# Shaping a minibinder for an SRPBCC family protein

A lysine stands among the mostly nonpolar side chains of a helix on the target, an SRPBCC family protein from Nitrososphaerota. That helix and nearby loops form most of the site for a 63-residue, three-helix minibinder.

Target sequence: MVKMNYSFELSCDKDKFFHVLTDYQNLVEYMPRQLQKIEILEKQDRHTIIESTIFLRSIIKKQFSQRLKIDVESENKILLEILDGVAKGTQSTISIILDDEKTVCNIDTNVKLSLKAAILYPIIKKEYTGFLTKITRKIMVNMNE

Starting binder: DDMTVDEVMDRLLRHQIEKIRSGAASAKRALLANLRRILRDYDDLSPEDRREVRETLAIVEAA

Backbone model:
């Protein structure tokens, strides 16, 4: 398992930001190139299973579908696990925390890397960081409109 | 339509080597540093895996 961390300061209301993150069907509006479709398969209280279809344009021109287990653990914490597909076993924790009187969104991801993937880790990390930067910027810009 | 993780990684590696041949010097430095780190720090590589990493390193160095 390899750990990747991504953090950014919120420039918007944290409760509204958290609401956007948990409005799964509408997340595609912020990343239409990468996130093509979201379908809710199961929803019970704070536990949701979705199917998402993503497009990995920077690697190959191909769509991938996977089921994600999402657990809204609190009003500031989301746990995500990829249940199948190419990235099966990936686990992310999304936390909104107060750090030095700033509100910070922190995303910690654990991913299994085969040897071939471990060779490419610097590229994978760069693509991961770029993907998250694009999504989070678009969400925050849209919220300040 | 199901590609394995390794098939995806193989395509990504070929893409990076093409970029390096076209002058992506920072990608070359990052990949070389990481390949050398794996050879140095991974204690449990099989002989086959170690050979694969060394062969990949040679390809990237020559690119």
């Amino acid at each position: 398992m390899v750990k990747m961390n991504y953090s950014f300061e919120l420039s918007c209301d944290k409760d509204k930001f958290f609401h956007v993150l948990t409005d799964y069907q509408n997340l595609v509006e912020y990343m239409p190139r990468q996130l093509q479709k979201i379908e809710i398969l199961e929803k019970q209280d704070r536990h949701t299973i979705i199917e998402s279809t993503i497009f990995l344009r920077s690697i190959i021109k191909k769509q991938f579908s996977q089921r994600l287990k999402i657990d809204v653990e609190s009003e500031n914490k989301i746990l995500l696990e990829i249940l199948d597909g190419v990235a099966k076993g990936t686990q992310s924790t999304i936390s909104i925390i107060l750090d030095d009187e700033k509100t910070v969104c922190n995303i910690d991801t654990n991913v299994k890397l085969s040897l071939k993937a471990a060779i490419l880790y610097p590229i994978i990390k760069k693509e991961y960081t770029g993907f998250l930067t694009k999504i989070t910027r678009k969400i925050m810009v849209n919220m300040n409109e | 339509d199901d590609m394995t993780v390794d098939e995806v990684m193989d395509r990504l590696l070929r893409h990076q080597i093409e970029k390096i041949r076209s002058g992506a010097a920072s990608a070359k430095r990052a990949l070389l540093a990481n390949l050398r780190r794996i050879l140095r720090d991974y204690d449990d590589l099989s002989p086959e895996d170690r050979r694969e990493v060394r062969e990949t390193l040679a390809i990237v160095e020559a690119a």

All structures and binding effects here are predictions from computer-built interfaces, not measurements.

Each round makes replacements in the baseline, the best design so far. Target residues are labelled as such, and all others belong to the binder.

## Round 1

Q: Asp6 hydrogen-bonds to target Ser114 and touches target Lys116, while Val53 rests on target Leu115. What word describes the predicted binding consequence of changing Asp6 to Tyr and Val53 to Trp?

A: Decline, and a large one. The variant has no reliable bound position. The bulky rings may crowd the interface, though neither can be blamed alone.

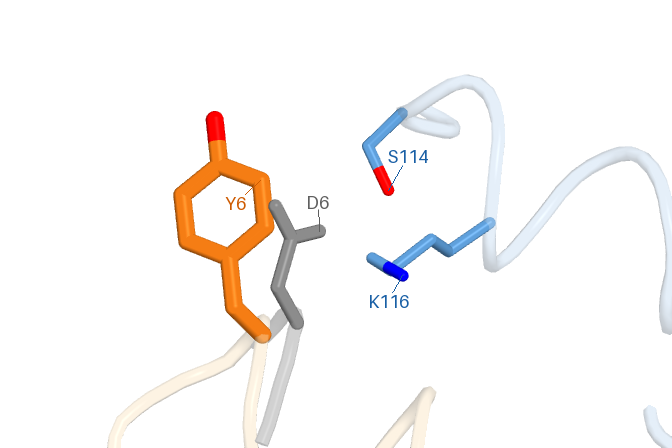
Asp6 to Tyr, overlaid on the earlier pose, with the old side chain gray, the new one orange, and target Ser114 and Lys116 blue. The close-ups each come from a single predicted structure, whose polar contacts are dashed; the text follows the consensus of the predictions, so the two can differ.

## Round 2

Q: Asp1 grazes target Lys62, and Asp6 meets target Ser114 and Lys116. Suppose someone changes Asp1 to Gln and Asp6 to Trp. Would that be an upgrade for binding?

A: No, a predicted downgrade. Gln1 makes no lasting contact, and Trp6 lies against target Ser114 and Lys116 without the hydrogen bond. A large ring may fit poorly at position 6, although it is never tested alone.

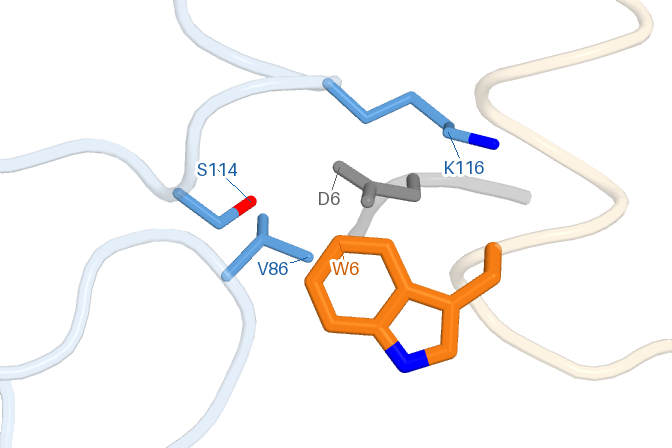
Asp6 to Trp, beside target Val86, Ser114 and Lys116.

## Round 3

Q: Leu13 touches target Leu120. Asn34 hydrogen-bonds to the backbone of target Ala118 and Ile119 and rests on target Pro122. What is the impact of Leu13 to Phe and Asn34 to Leu on binding strength?

A: Predicted binding strength decreases sharply, and no convincing complex emerges. Leucine's side chain cannot form asparagine's hydrogen bonds, which is a likely cause, but Phe13 may contribute.

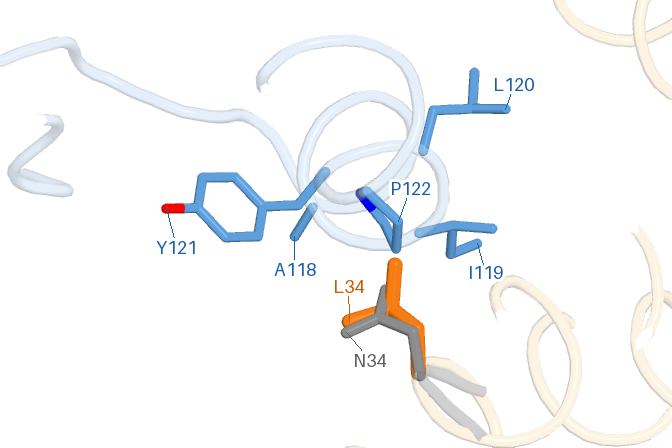
Asn34 to Leu, overlaid on the earlier pose beside target Ala118 through Pro122.

## Round 4

Q: Met3 leans on target Ile60, and Asp6 hydrogen-bonds to target Ser114. What binding effect is expected from Met3 to Gln with Asp6 to Asn?

A: None, or nearly so, and the baseline stays. Gln3 has no regular partner, while Asn6 touches only target Lys116. Both the Met3 contact and the hydrogen bond therefore seem dispensable.

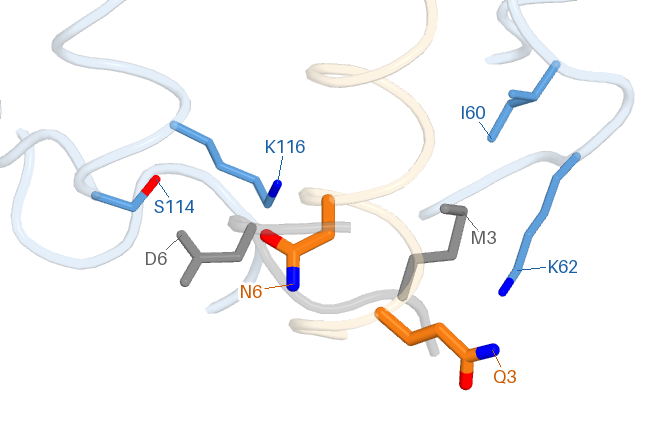
Asp6 to Asn and Met3 to Gln, with target Ile60, Lys62, Ser114 and Lys116.

## Round 5

Q: Arg11, in the first helix, lies against target Ile60. Would changing Arg11 to Trp be an upgrade?

A: No, it is modelled as a downgrade. Trp11 reaches target Ile59 as well as Ile60, but Asp6 loses its hydrogen bond to target Ser114 and Glu52 its salt bridge with target Lys116. Accommodating the ring may shift the binder at a cost elsewhere.

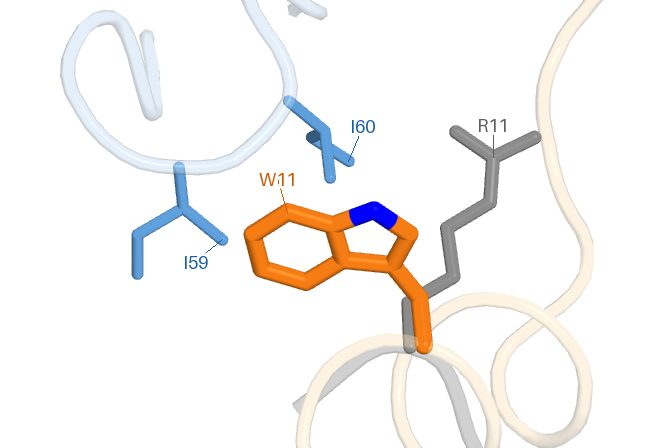
Arg11 to Trp, next to target Ile59 and Ile60.

## Round 6

Q: Tyr42, in the loop after the second helix, just brushes target Ala118. How does Tyr42 to Arg affect binding strength?

A: Computed binding strength increases, and Arg42 joins the baseline. The contacts do not explain the gain: the arginine has no consistent target partner in this model, and Leu31 loses touch with target Ile119.

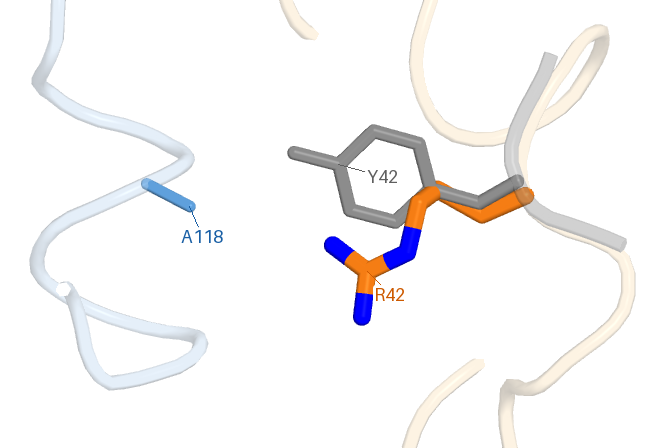
Tyr42 to Arg, shown with target Ala118.

## Round 7

Q: Asn34, in the second helix, bonds to the backbone of target Ala118 and Ile119. Which word sums up the predicted effect of Asn34 to His?

A: Decline, by a wide margin. His34 keeps the hydrogen bond to target Ala118 but merely rests against target Ile119 and Pro122. Added packing along the first helix does not compensate. The ring probably cannot reproduce the bonding geometry of the smaller amide.

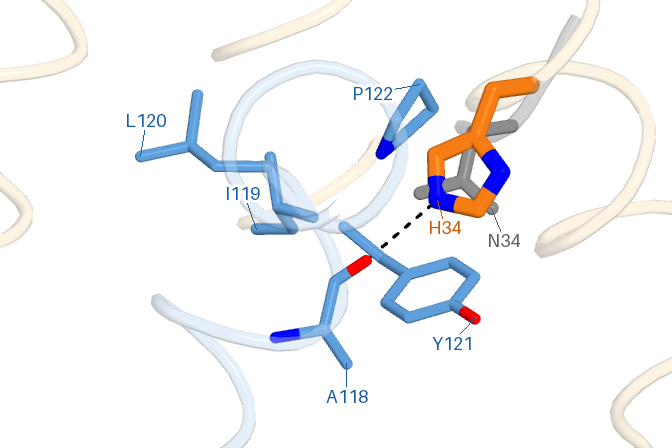
Asn34 to His, alongside target Ala118 through Pro122.

## Round 8

Q: Arg11 touches target Ile60, and Glu52, in the third helix, forms a salt bridge with target Lys116. Suppose the replacements are Arg11 to Ser and Glu52 to Lys. Is that an upgrade?

A: No, binding is expected to weaken. Ser11 hardly reaches target Ile60, and Lys52 holds no stable contact, although Asp6 now pairs with target Lys116. Lost packing, a positive charge near that lysine, or both could be responsible.

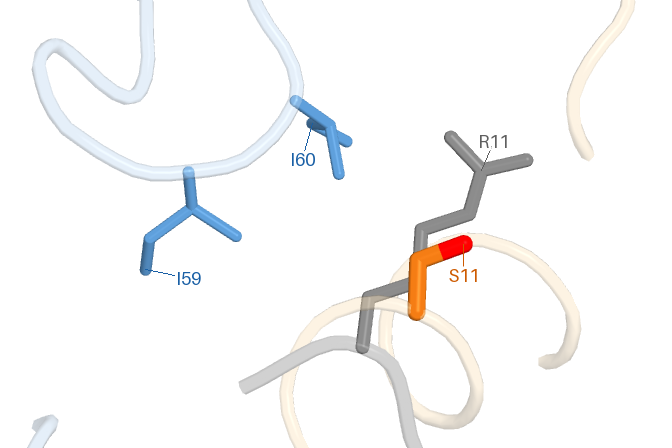
Arg11 to Ser, with target Ile59 and Ile60.

## Round 9

Q: In the baseline, Val8 contacts target Phe64 and Leu31 contacts target Leu120. What do Val8 to Glu and Leu31 to Phe do to binding strength?

A: Predicted strength increases, and both replacements enter the baseline. Glu8 settles against target Ile60, while Phe31 spans target Leu120, Pro122 and Ile123. Leu13 also gains contact with target Ile119. The ring plausibly covers this nonpolar patch better, though Glu8 may share the credit.

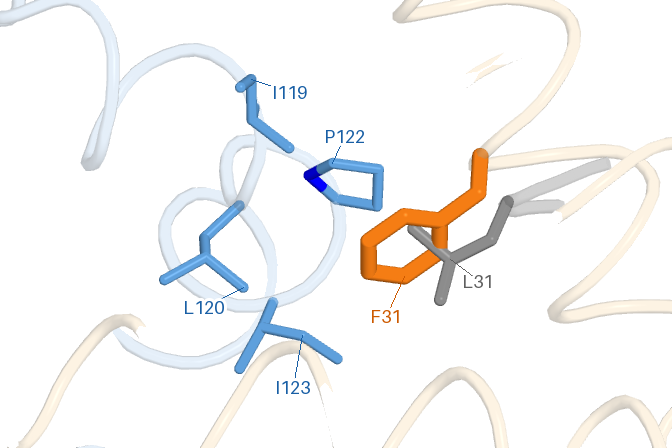
Leu31 to Phe, with target Ile119, Leu120, Pro122 and Ile123.

## Round 10

Q: With Phe31 nearby, Asn34 still bonds to the backbone of target Ala118 and Ile119. What is the modelled consequence of Asn34 to His on this baseline?

A: Decline, again a steep one. This time the binder cannot be placed with confidence. With nothing else replaced, the result suggests that asparagine's fit to the target backbone anchors the complex.

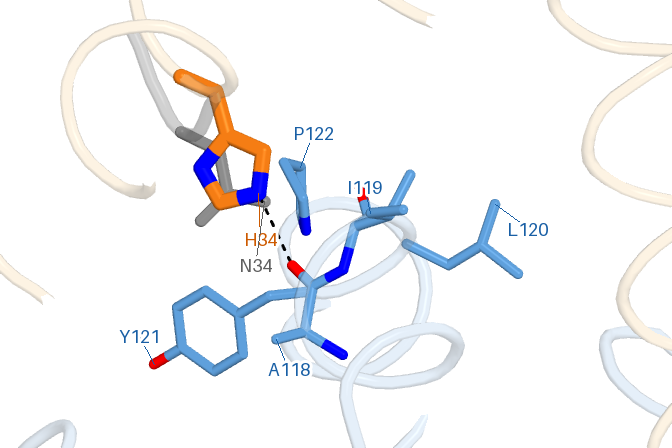
Asn34 to His, with the target stretch from Ala118 to Pro122.

## Round 11

Q: Leu13 sits against target Ile119 and Leu120, and the loop residue Leu45 skims target Leu115. Would Leu13 to Asp with Leu45 to Val upgrade binding?

A: No, the prediction is a severe downgrade, with no dependable binding arrangement. Burying aspartate's charge against nonpolar side chains is probably costly, although the effect of Val45 cannot be separated out.

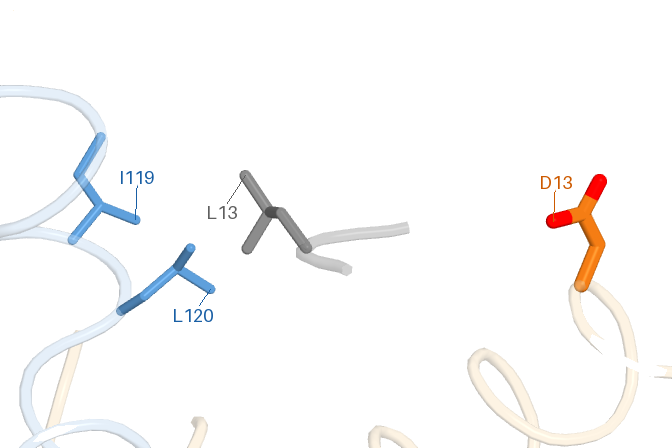
Leu13 to Asp, overlaid on the earlier pose near target Ile119 and Leu120.

## Round 12

Q: Leu12, in the first helix, touches target Ile59 and Leu120. What impact does Leu12 to Glu have on binding strength?

A: Predicted strength is essentially unaffected, so Leu12 stays. Glu12 keeps those contacts and adds target Ile123, and Glu52 regains its salt bridge with target Lys116. Glutamate's carbon stem may supply the packing while its charged tip stays in water.

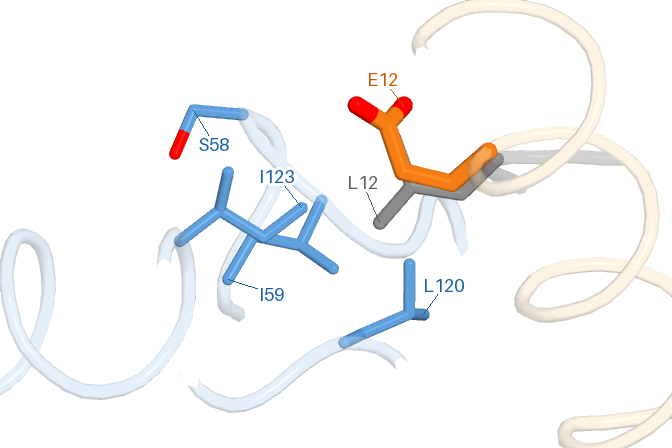
Leu12 to Glu, among target Ser58, Ile59, Leu120 and Ile123.

## Round 13

Q: Arg37, in the second helix, leans on the target strand residue Val2. What verdict describes the computed binding effect of Arg37 to Met?

A: None, to a close approximation, and the baseline is kept. Met37 touches the same valine, suggesting that a long, flexible side chain serves here with or without a charge.

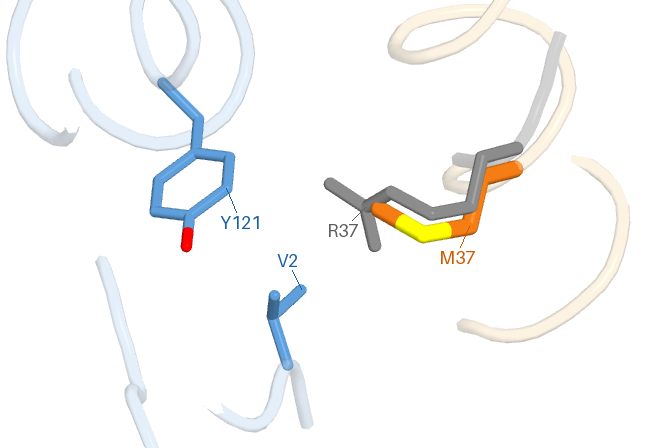
Arg37 to Met, near target Val2 and Tyr121.

## Round 14

Q: Met9 nestles against target Lys116, Ala117 and Leu120, and Val53 meets target Leu115. Suppose someone changes Met9 to Ile and Val53 to Ala. Would that be an upgrade?

A: No, a major predicted downgrade. Ile9 trades target Ala117 for target Val86, Ala53 still touches target Leu115, and Ala30 parts from target Pro122. Isoleucine's branching near the backbone may disturb how the helix sits, or alanine may leave too much empty space.

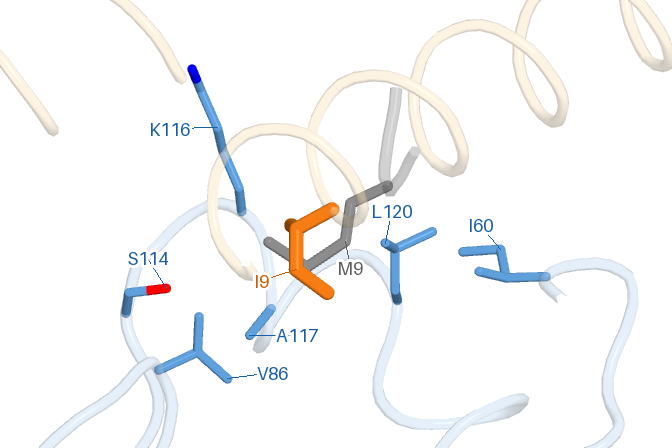
Met9 to Ile, with target Ile60, Val86, Lys116, Ala117 and Leu120.

## Round 15

Q: Glu8 rests on target Ile60, and Asn34 bonds to the backbone of target Ala118 and Ile119. How does binding strength respond to Glu8 to Tyr and Asn34 to Leu?

A: Modelled strength drops greatly, and the binder's placement becomes uncertain. Tyr8 is not tested alone, but every variant lacking Asn34 has fared badly, which points to its hydrogen bonds.

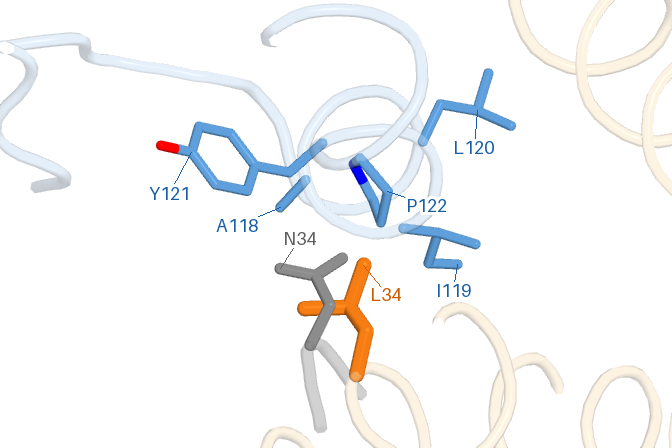
Asn34 to Leu, beside target Ala118 through Pro122.

## Round 16

Q: In the current baseline, Arg42 hydrogen-bonds to the backbone of target Leu113. What is predicted for binding after Arg42 to Leu?

A: Decline. Leu42 loses that bond and only grazes target Met1. Arginine outperforms both tyrosine and leucine here, perhaps because this loop suits a long, charged side chain, though the bond does not appear in every model.

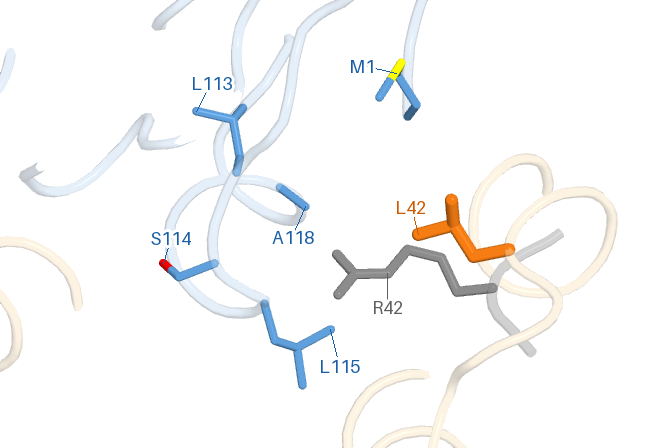
Arg42 to Leu, with target Met1, Leu113, Ser114, Leu115 and Ala118.

## Round 17

Q: Met9 contacts target Lys116, Ala117 and Leu120, while Leu12 contacts target Ile59 and Leu120. Would Met9 to Phe with Leu12 to Met be an upgrade?

A: Yes, a predicted upgrade, and both are carried forward. Each keeps the old contacts, with Phe9 adding target Ile59, Ile60 and Val86, and Met12 adding target Ile123. Glu52 also pairs with target Lys116 again. The ring probably fills space between the target's helix and loops, but neither replacement is isolated.

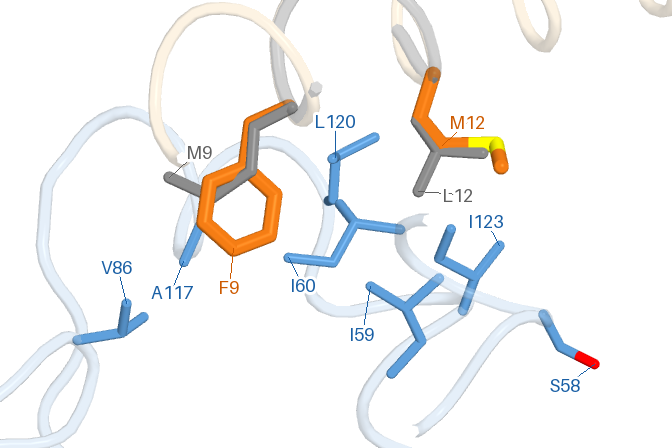
Met9 to Phe and Leu12 to Met, among target Ile59, Ile60, Val86, Ala117, Leu120 and Ile123.

## Round 18

Q: Asp10 forms a salt bridge with target Lys116, and Phe31 covers target Leu120, Pro122 and Ile123. What is the impact of Asp10 to Glu and Phe31 to Leu?

A: Expected binding strength decreases markedly. Glu10 loses its hold on the target, and Leu31 reaches only target Leu120. Arg11 also comes close to the like charge of target Lys62. The lost salt bridge and the reduced nonpolar cover may both matter.

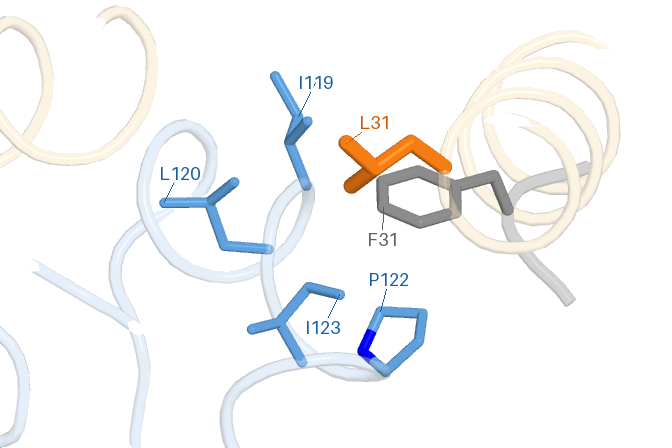
Phe31 to Leu, beside target Ile119, Leu120, Pro122 and Ile123.

## Round 19

Q: Asp41, in the second helix, has no persistent target contact, while Glu52 pairs with target Lys116. What word captures the predicted binding effect of Asp41 to Glu and Glu52 to Tyr?

A: None to speak of, so the baseline stands. Glu41 likewise finds no partner, and Tyr52 lies against target Ile119. That packing may offset the lost salt bridge.

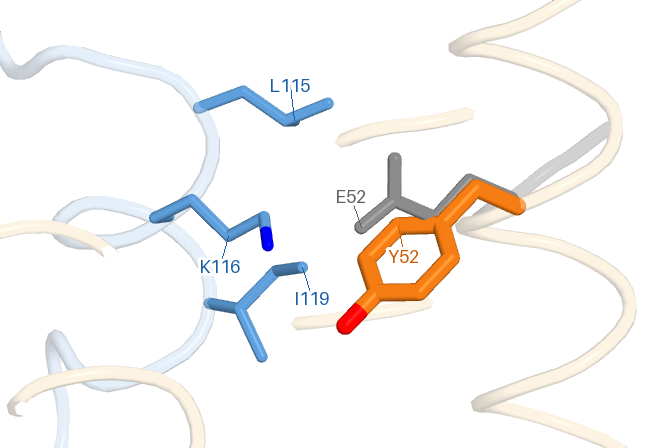
Glu52 to Tyr, with target Leu115, Lys116 and Ile119.

## The resulting design

The best design overall comes from round 17 and is predicted to bind far better than the start. It carries Val8 to Glu, Met9 to Phe, Leu12 to Met, Leu31 to Phe and Tyr42 to Arg.

Final binder: DDMTVDEEFDRMLRHQIEKIRSGAASAKRAFLANLRRILRDRDDLSPEDRREVRETLAIVEAA

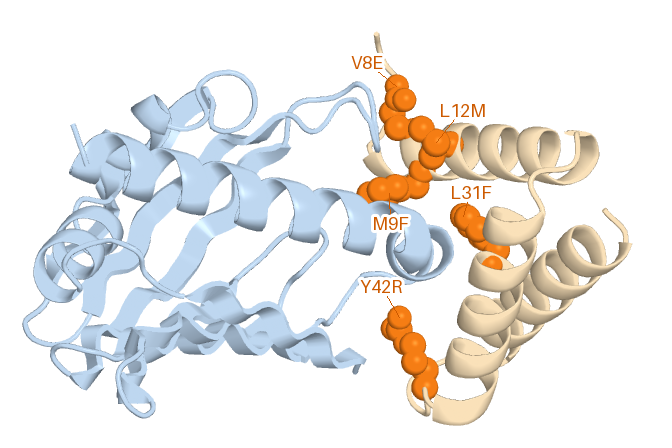
The whole final complex, with the target pale blue, the binder pale orange, and side chains that differ from the start as orange spheres.

## What this target wants from a binder

The predictions favor a precise polar anchor surrounded by broad nonpolar packing. Asn34 is the likely anchor, its small amide bonding to the backbone of target Ala118 and Ile119. Phe31 covers target Leu120, Pro122 and Ile123, Phe9 bridges the target's helix and loops, and Leu13 lies against target Ile119 and Leu120. The phenylalanines arrive alongside Glu8 and Met12, so their individual value is inferred.

At the edges, the models prefer Arg42 near the backbone of target Leu113, and the best design retains Asp10 opposite target Lys116 and Val53 on target Leu115. Positions 12, 37 and 52 appear more tolerant, accepting glutamate, methionine and tyrosine respectively.

The predictions argue most directly against histidine at 34, tryptophan at 11 and leucine at 42. Paired replacements also cast doubt on leucine at 34, large rings at 6, isoleucine at 9, aspartate at 13, a smaller side chain at 31, lysine at 52, and a change of size at 53.